# Mutations in a nanobody designed against a rubrerythrin-domain protein

The target was a rubrerythrin diiron-binding domain-containing protein from Eubacteriales.

Target sequence: MPAKKRVQLIKAQQGELDAVIVYRRLAEAVDDKTSKKTFLRIAADEGKHASILKKYTNETLQARNFKAIVVTNLYKILGSRFTLKLLEKGELKAVEGYSQLVSDFPSIGDIIRDEAIHANLLKKM

Starting nanobody (VHH) binder, numbered sequentially: QWQLVESGGGLVQAGGSLRLSCTASGFDIDDYYGGWYRQTAGNEREWVAFITDDSRTFYADSVKGRFTISRDNAKNTVYLQMNSLKPEDTAVYYCAARSDDMNAKQHWGQGTPVTVSS

Structure prediction before any mutation:
């Protein structure tokens, strides 16, 4: 595996792990049962994505809390509308990045499908 | 009975074009996300394109600018317009569909072969 591609995969794996914490914290922050279920579903998918990427990287990474703290506070202060748009854009940016990798790492196709679904779910909230 | 049936595959010269169709029966494609994948012998299926239920589109970098995914809900059909075809595009092309339900399975067609000759 080329070193540049390995670095990209490790960064993606870290991003997926951090996203698990983001969506779990958002699920805790909302009262609406539908929104809570959606965030928990996305969190579970992000954990699955980290496992898919770990098959390629063989790295054990630790999830980080910083993004979750920032996003949860944005949700509380600026409201759901702004934060959901930011999250949607983040999911779409992930699709763009993964689109570069999928020909070399076919299991990423499952991640792309899920990220596109996530972006659409966030748009509709 | 749920079914996805692909059509439109065949033999084409490099630089040519093909339009693949995927027609659903037994369910309404309206609420489904559609996708196209391709597979060569001995390799895993490779994702090519994805379209949401509200027609937002996504493409693998290898096909961007050459392929266009679309949907016609009235005909219960998802399309893949393939332009500027290359020998590397030779594969069996599979249609896929999935709802956004948490427990949804991805449904697959049986595939349509595409051969691009040099």
């Amino acid at each position: 595996m080329p070193a540049k591609k390995r670095v990209q995969l490790i960064k993606a794996q870290q991003g997926e792990l951090d996203a698990v914490i983001v969506y779990r914290r958002l699920a805790e922050a909302v009262d609406d049962k539908t929104s809570k279920k959606t965030f928990l579903r996305i969190a579970a998918d992000e954990g699955k994505h980290a496992s898919i990427l770990k098959k390629y990287t063989n790295e054990t990474l630790q999830a980080r809390n910083f993004k979750a703290i920032v996003v949860t506070n944005l949700y509380k202060i600026l409201g759901s509308r702004f934060t959901l748009k930011l999250l949607e854009k983040g999911e779409l940016k992930a699709v763009e990045g993964y689109s570069q990798l999928v020909s070399d790492f076919p299991s990423i196709g499952d991640i792309i499908r899920d990220e596109a679904i996530h972006a659409n779910l966030l748009k509709k909230m | 009975q749920w079914q996805l049936v692909e059509s439109g595959g065949g033999l084409v010269q490099a630089g040519g074009s093909l339009r693949l169709s995927c027609t659903a029966s037994g369910f309404d494609i309206d609420d489904y996300y559609g996708g196209w994948y391709r597979q060569t012998a001995g390799n895993e299926r490779e994702w090519v394109a994805f379209i949401t239920d509200d027609s937002r589109t996504f493409y693998a970098d290898s096909v961007k600018g050459r392929f266009t995914i679309s949907r016609d809900n009235a005909k219960n059909t998802v399309y893949l317009q393939m332009n500027s075809l290359k020998p590397e595009d030779t594969a069996v092309y599979y249609c896929a569909a999935r709802s956004d339900d948490m427990n949804a399975k991805q449904h697959w067609g049986q595939g349509t072969p595409v051969t691009v000759s040099s």

All structures and changes in binding described here came from computation, not from measurement.

## The CDR3 contact with target Arg41

The first trial introduced p.Met102Pro into the binder's CDR3, where methionine rested against target Arg41. The binder bearing this mutation was predicted to outperform the starting design and became the template, the best design so far and the basis for further mutation. Proline kept the Arg41 contact, so the contacts did not explain the gain, although its ring may have stiffened the loop in a suitable shape.

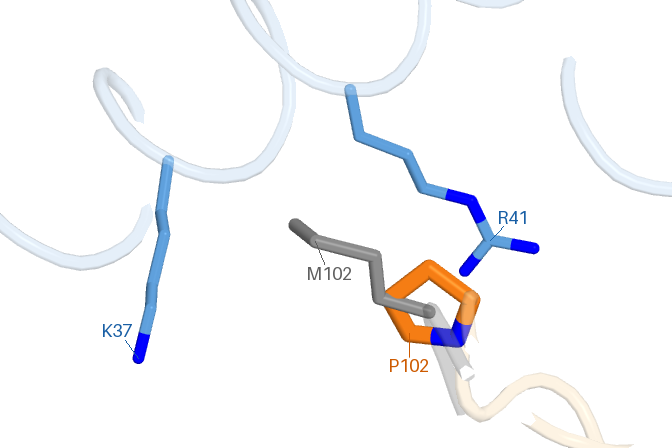
Binder mutation p.Met102Pro, with the old side chain in gray, the new one in orange, and target Lys37 and Arg41 in blue. Dashes in these pictures mark polar contacts in a single prediction; only those that persist from model to model count as bonds in the text.

## CDR2 positions 58 and 56

The mutation p.Phe58Tyr added a hydroxyl to a ring that lay against target Leu92, Val95 and Ala116. Were the binder to take it on, the predicted result would be a large loss of binding, so the template was kept. Tyrosine met the same residues, and binder Trp47 gained contact with target Ser99. The likely cost was burial of a polar group against a nonpolar patch.

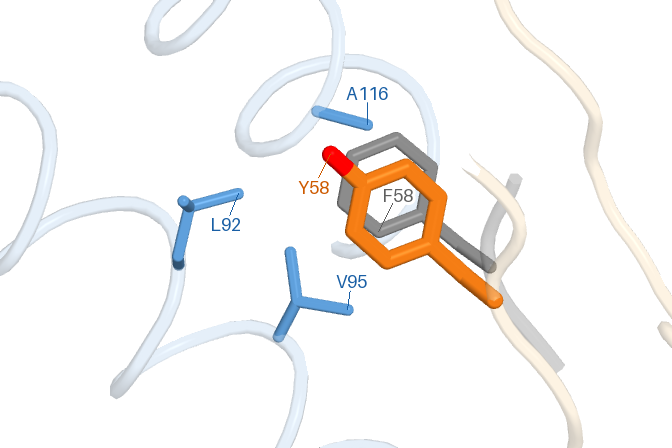
Binder p.Phe58Tyr with target Leu92, Val95 and Ala116.

In p.Arg56Tyr, the original arginine formed a salt bridge with target Glu88 while lying near the similarly charged target Lys123. The mutation seemed to diminish modelled affinity greatly and was not retained. Tyrosine leaned on Lys123 and hydrogen-bonded to it, but neither this nor the relief of charge repulsion appeared to make up for the salt bridge.

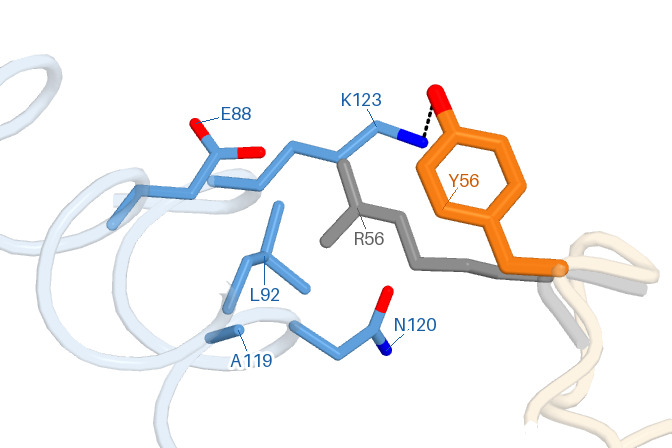
Binder p.Arg56Tyr with target Glu88, Leu92, Asn120 and Lys123.

The same arginine, paired with target Glu88, was shortened in p.Arg56Ser. This variant was predicted to bind less strongly than the template and was set aside. Serine only grazed target Lys123, and binder Thr52 lost contact with target Asn120. A new salt bridge between binder Asp101 and target Arg41 apparently could not replace the one to Glu88.

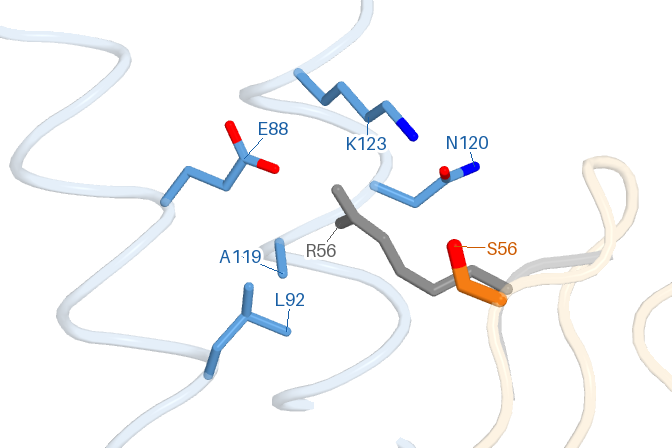
Binder p.Arg56Ser with target Glu88, Leu92, Asn120 and Lys123.

## Edge and central positions across the loops

The mutation p.Ser99Thr altered a CDR3 serine that had no consistent partner on the target. The binder bearing it outperformed the template in the predictions and replaced it. Threonine brushed target Ile117, and binder Asp54 gained a hydrogen bond to target Asn120. With so little direct contact, the branched side chain may have helped by restricting the loop.

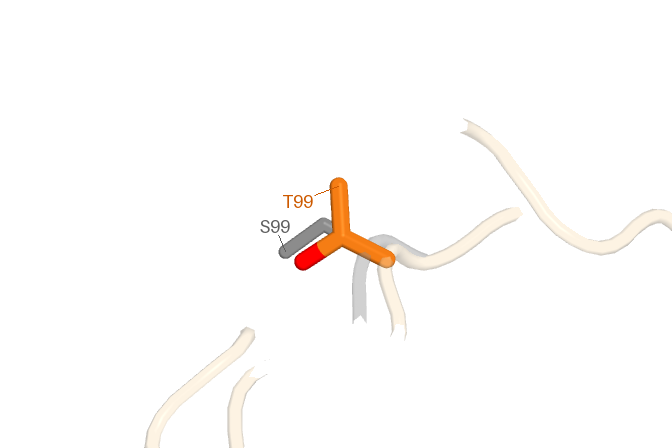
Binder p.Ser99Thr, with no target residue near enough to be drawn.

Next, p.Arg56Leu replaced the arginine that paired with target Glu88 and lay along target Leu92. Adopting it would be expected to cause a large loss of binding, and the template stood. Leucine made only glancing contact with Leu92, and the bond from binder Asp54 to target Asn120 disappeared. A hydrophobic side chain seemed unable to stand in for arginine's reach and charge.

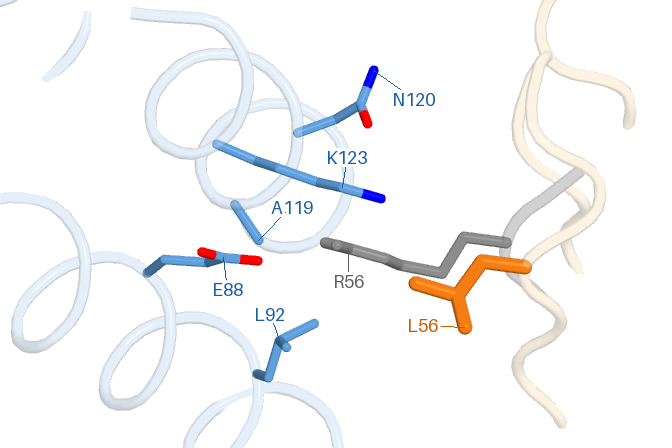
Binder p.Arg56Leu with target Glu88, Leu92, Asn120 and Lys123.

The mutation p.Asp101Glu lengthened an acidic CDR3 residue that just reached target Arg41. It seemed to enhance computed affinity and was incorporated into the template. Glutamate remained in only marginal contact with Arg41, while binder Tyr33 lost its packing against target Asn120. A longer side chain might place the negative charge more favorably, but the contacts offered no clear explanation.

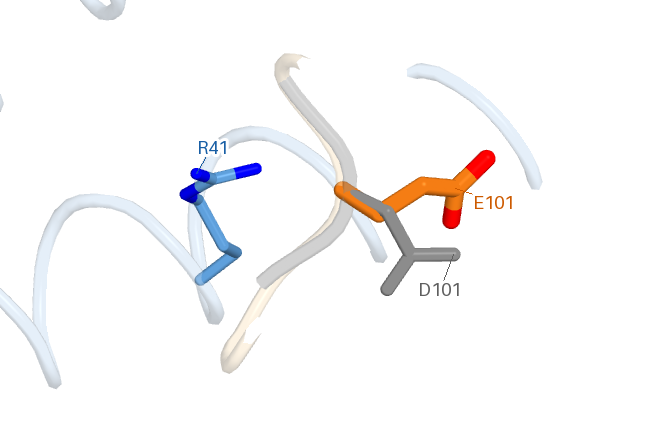
Binder p.Asp101Glu with target Arg41.

In CDR1, p.Asp28Thr removed a charge from a position with no lasting target contact. The variant was predicted to bind about as strongly as the template and was not carried forward. Threonine also stayed clear of the target, which probably explained the neutral result.

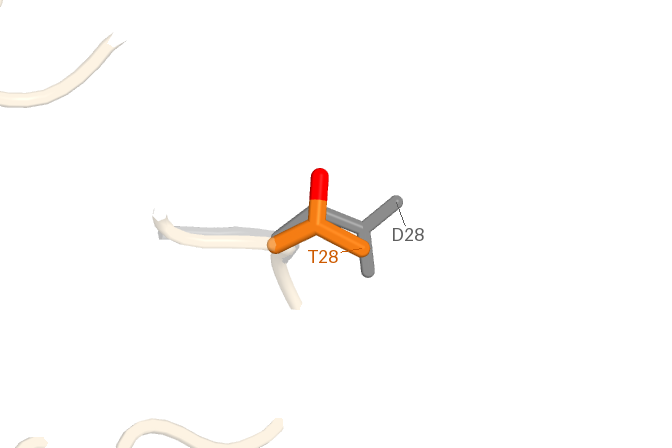
Binder p.Asp28Thr, with no target residue within drawing range.

The mutation p.Asp100Gly removed the side chain of a CDR3 residue that sat against target Leu121 and hydrogen-bonded through its backbone to target Arg41. This binder was predicted to underperform the template by a wide margin and was discarded. Glycine merely skimmed target Ile117 and Leu121, the backbone bond was gone, and binder Arg56 lost its contacts with target Leu92 and Asn120. Reduced packing and a more flexible loop may both have contributed.

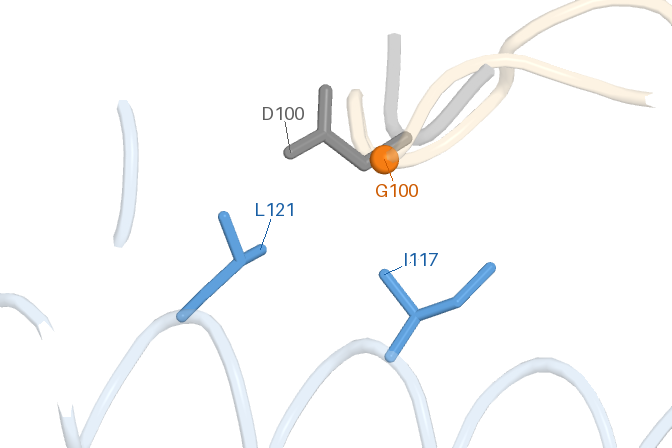
Binder p.Asp100Gly with target Ile117 and Leu121.

In p.Phe58Pro, proline replaced the CDR2 ring covering target Leu92, Val95 and Ala116. Were the binder to carry it, a large loss of binding would be expected, so phenylalanine stayed. Proline reached only Val95, and packing against target Asn120 passed from binder Thr52 to binder Tyr33. Together with the tyrosine variant, this suggested that the patch needed a side chain both large and nonpolar.

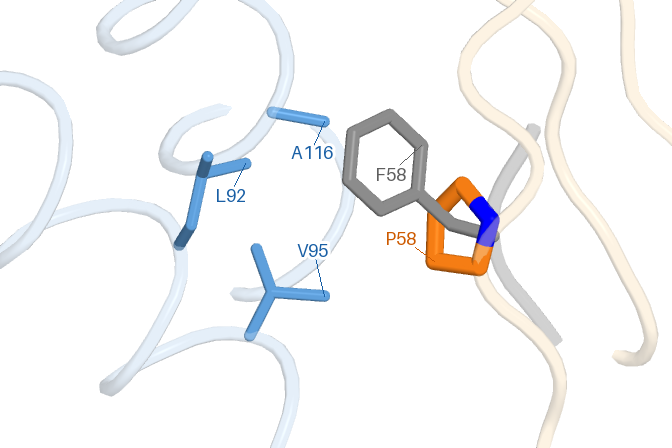
Binder p.Phe58Pro with target Leu92, Val95 and Ala116.

## Positions facing the target helix from Arg113 to Lys124

The mutation p.Gln106Tyr enlarged a CDR3 residue in light contact with target Arg113. It seemed to diminish predicted affinity and was left out. Tyrosine lay more fully against Arg113, so the contacts did not account for the decline.

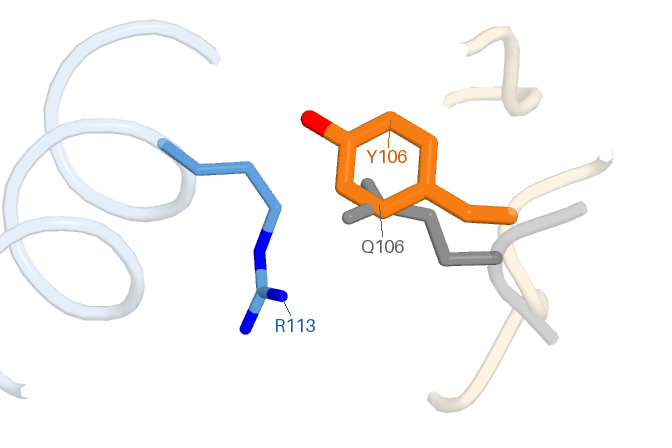
Binder p.Gln106Tyr with target Arg113.

The CDR1 tyrosine replaced in p.Tyr33Met rested on target Ile117 and hydrogen-bonded to target Asn120. The variant was predicted to bind far less strongly, and the template was unchanged. Methionine kept the Ile117 contact but not the hydrogen bond, and binder Asp54 and Arg56 also lost their bonds to Asn120. This loss of polar contacts probably outweighed a new salt bridge between binder Asp100 and target Lys124.

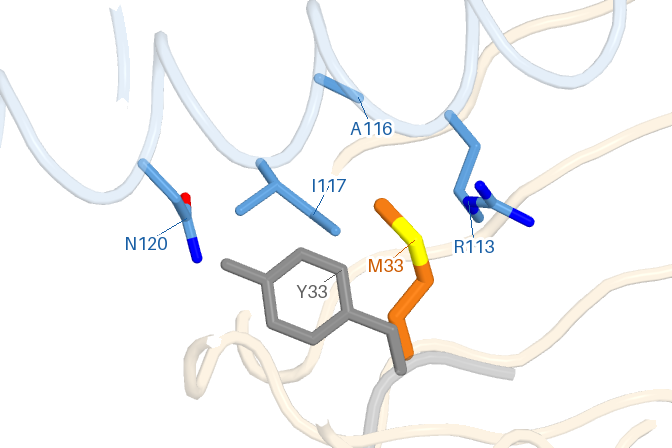
Binder p.Tyr33Met with target Arg113, Ala116, Ile117 and Asn120.

The mutation p.Arg56Asn put a short amide in place of the arginine, which in this template engaged target Glu88, Leu92 and Asn120. The binder bearing it was computed to underperform the template and was dropped. Asparagine scarcely reached target Asn120 and Lys123, and binder Thr52 and Asp54 lost contact with Asn120, although binder Tyr33 gained packing there. Every substitution at this position had removed the Glu88 salt bridge, the likely common cause, with small polar residues appearing less disruptive than bulky ones.

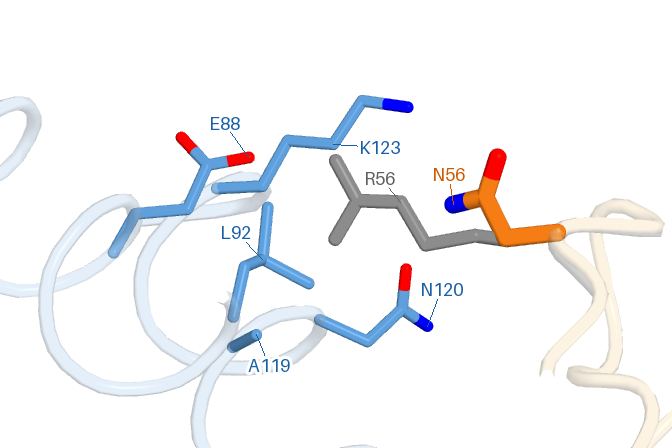
Binder p.Arg56Asn with target Glu88, Leu92, Asn120 and Lys123.

In p.Asp100Tyr, an aromatic ring replaced the aspartate that contacted target Arg41 and Leu121. Taking it on would bring a large predicted loss of binding, so aspartate was retained. Tyrosine settled against target Ile117 and Asn120 instead, while binder Thr52, Asp54 and Arg56 all lost their contacts with Asn120. The ring may have crowded these CDR2 partners away.

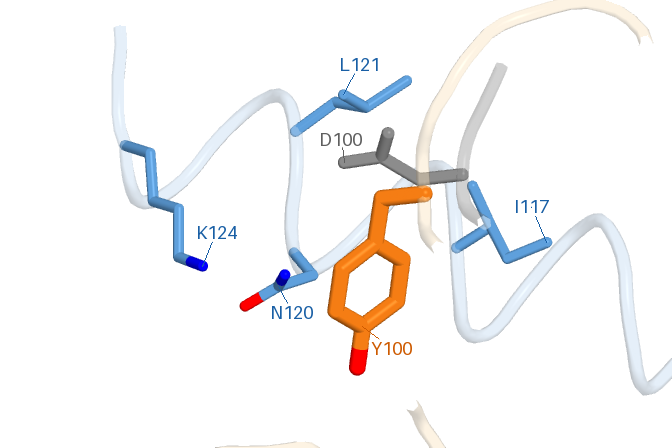
Binder p.Asp100Tyr with target Ile117, Asn120, Leu121 and Lys124.

The mutation p.Thr52Asn changed a CDR2 threonine nestled against target Asn120. It appeared to lower modelled affinity and was not adopted. Asparagine hydrogen-bonded to the backbone of target Ala116, but binder Asp54 and Arg56 no longer bonded to Asn120. The compact threonine probably fitted this polar cluster better.

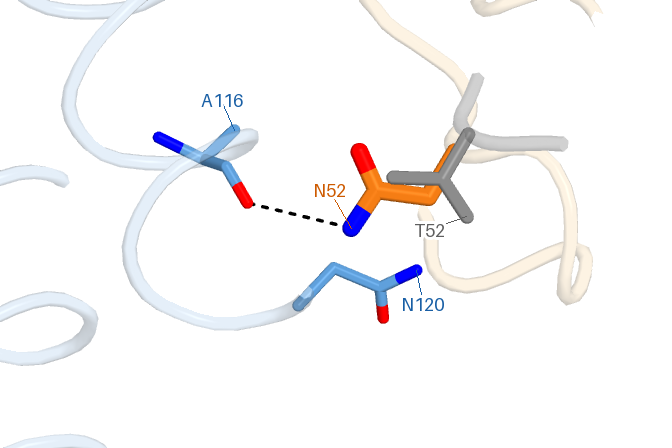
Binder p.Thr52Asn with target Ala116 and Asn120.

In p.Phe50Pro, the original CDR2 ring lay across target Arg113 and Ala116. The variant was expected to bind less strongly than the template and was passed over. Proline had no persistent target contact, binder Thr52 and Asp53 lost their hold on target Asn120, and Asp53 lost its salt bridge to target Lys124. Although binder Gln106 gained a hydrogen bond to Arg113, the missing ring and constrained backbone may have unsettled CDR2.

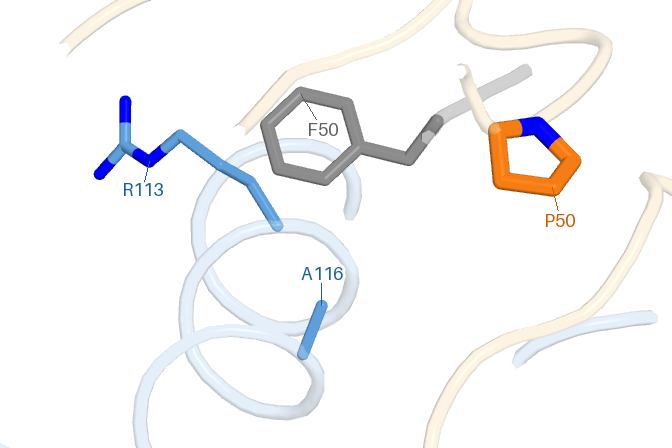
Binder p.Phe50Pro with target Arg113 and Ala116.

The mutation p.Asp100Ser placed a small, neutral residue where aspartate had met target Arg41 and Leu121. This binder fell far short of the template in the predictions and was not kept. Serine preserved the backbone bond to Arg41 but not the Leu121 contact, and binder Asp54 and Arg56 lost their bonds to target Asn120. The backbone bond alone thus seemed insufficient, and the glycine, tyrosine and serine variants all pointed to a role for aspartate's shape or charge.

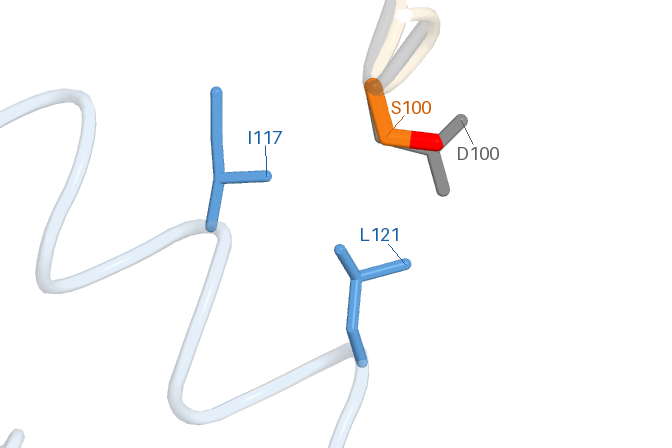
Binder p.Asp100Ser with target Ile117 and Leu121.

The CDR3 arginine replaced in p.Arg98Pro pressed against target Arg113 and Ile117, close to the positive charges of target Arg41 and Arg113. Were the binder to acquire this mutation, the computed result would be a large loss of binding, so the template remained. The binder shifted on the target, with proline against target Ile117 and Asn120. Binder Asp31 formed backbone hydrogen bonds to target Lys123 and Lys124, but binder Tyr33 lost its contacts with Ile117 and Asn120, and binder Glu44 left target Pro106. Lost packing or a distorted loop base probably outweighed any relief of repulsion.

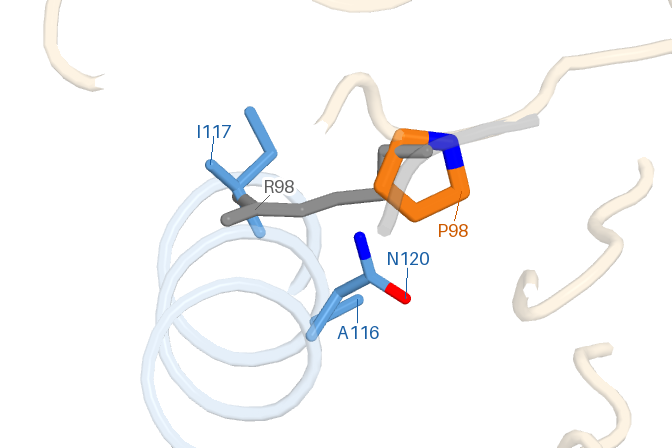
Binder p.Arg98Pro, with the old binder overlaid on the new pose, beside target Ala116, Ile117 and Asn120.

## The whole interface

The best design combined p.Met102Pro, p.Ser99Thr and p.Asp101Glu, all in CDR3. It was predicted to bind far better than the starting design, and its interface was modelled with confidence.

Final sequence: QWQLVESGGGLVQAGGSLRLSCTASGFDIDDYYGGWYRQTAGNEREWVAFITDDSRTFYADSVKGRFTISRDNAKNTVYLQMNSLKPEDTAVYYCAARTDEPNAKQHWGQGTPVTVSS

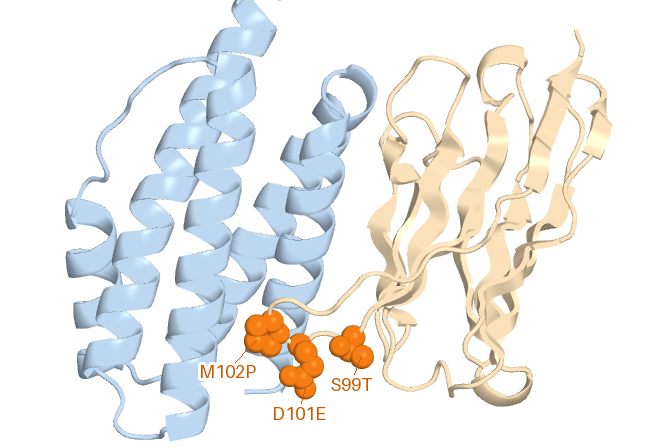
The final complex, with the target in pale blue, the binder in pale orange and side chains that differ from the start as orange spheres.

The predictions favored a binder that combined nonpolar packing with well-placed polar groups along the target's helices. Binder position 58 was best served by a large ring without a hydroxyl, covering target Leu92, Val95 and Ala116, and position 50 by phenylalanine over target Arg113 and Ala116. Binder position 56 called for a long, positive side chain reaching target Glu88. Around target Asn120, the favored binder residues were a hydrogen-bonding aromatic at 33 and a compact threonine at 52. Binder Asp53 and Asp54 also bonded to Asn120 and paired with target Lys124 and Lys123, respectively, but neither they nor framework contacts such as binder Trp47 were varied.

In the binder's CDR3, the predictions favored keeping Arg98 against target Arg113 and Ile117, and Asp100 against target Leu121. The gains came beside these residues, from threonine at 99, glutamate at 101 and proline at 102. The predictions disfavored proline at binder positions 50, 58 and 98, tyrosine at 106, and mutations that disturbed the hydrogen bonds to target Asn120. They gave no support to removing an arginine merely because it lay near a like charge, or to trading an established contact for a new one.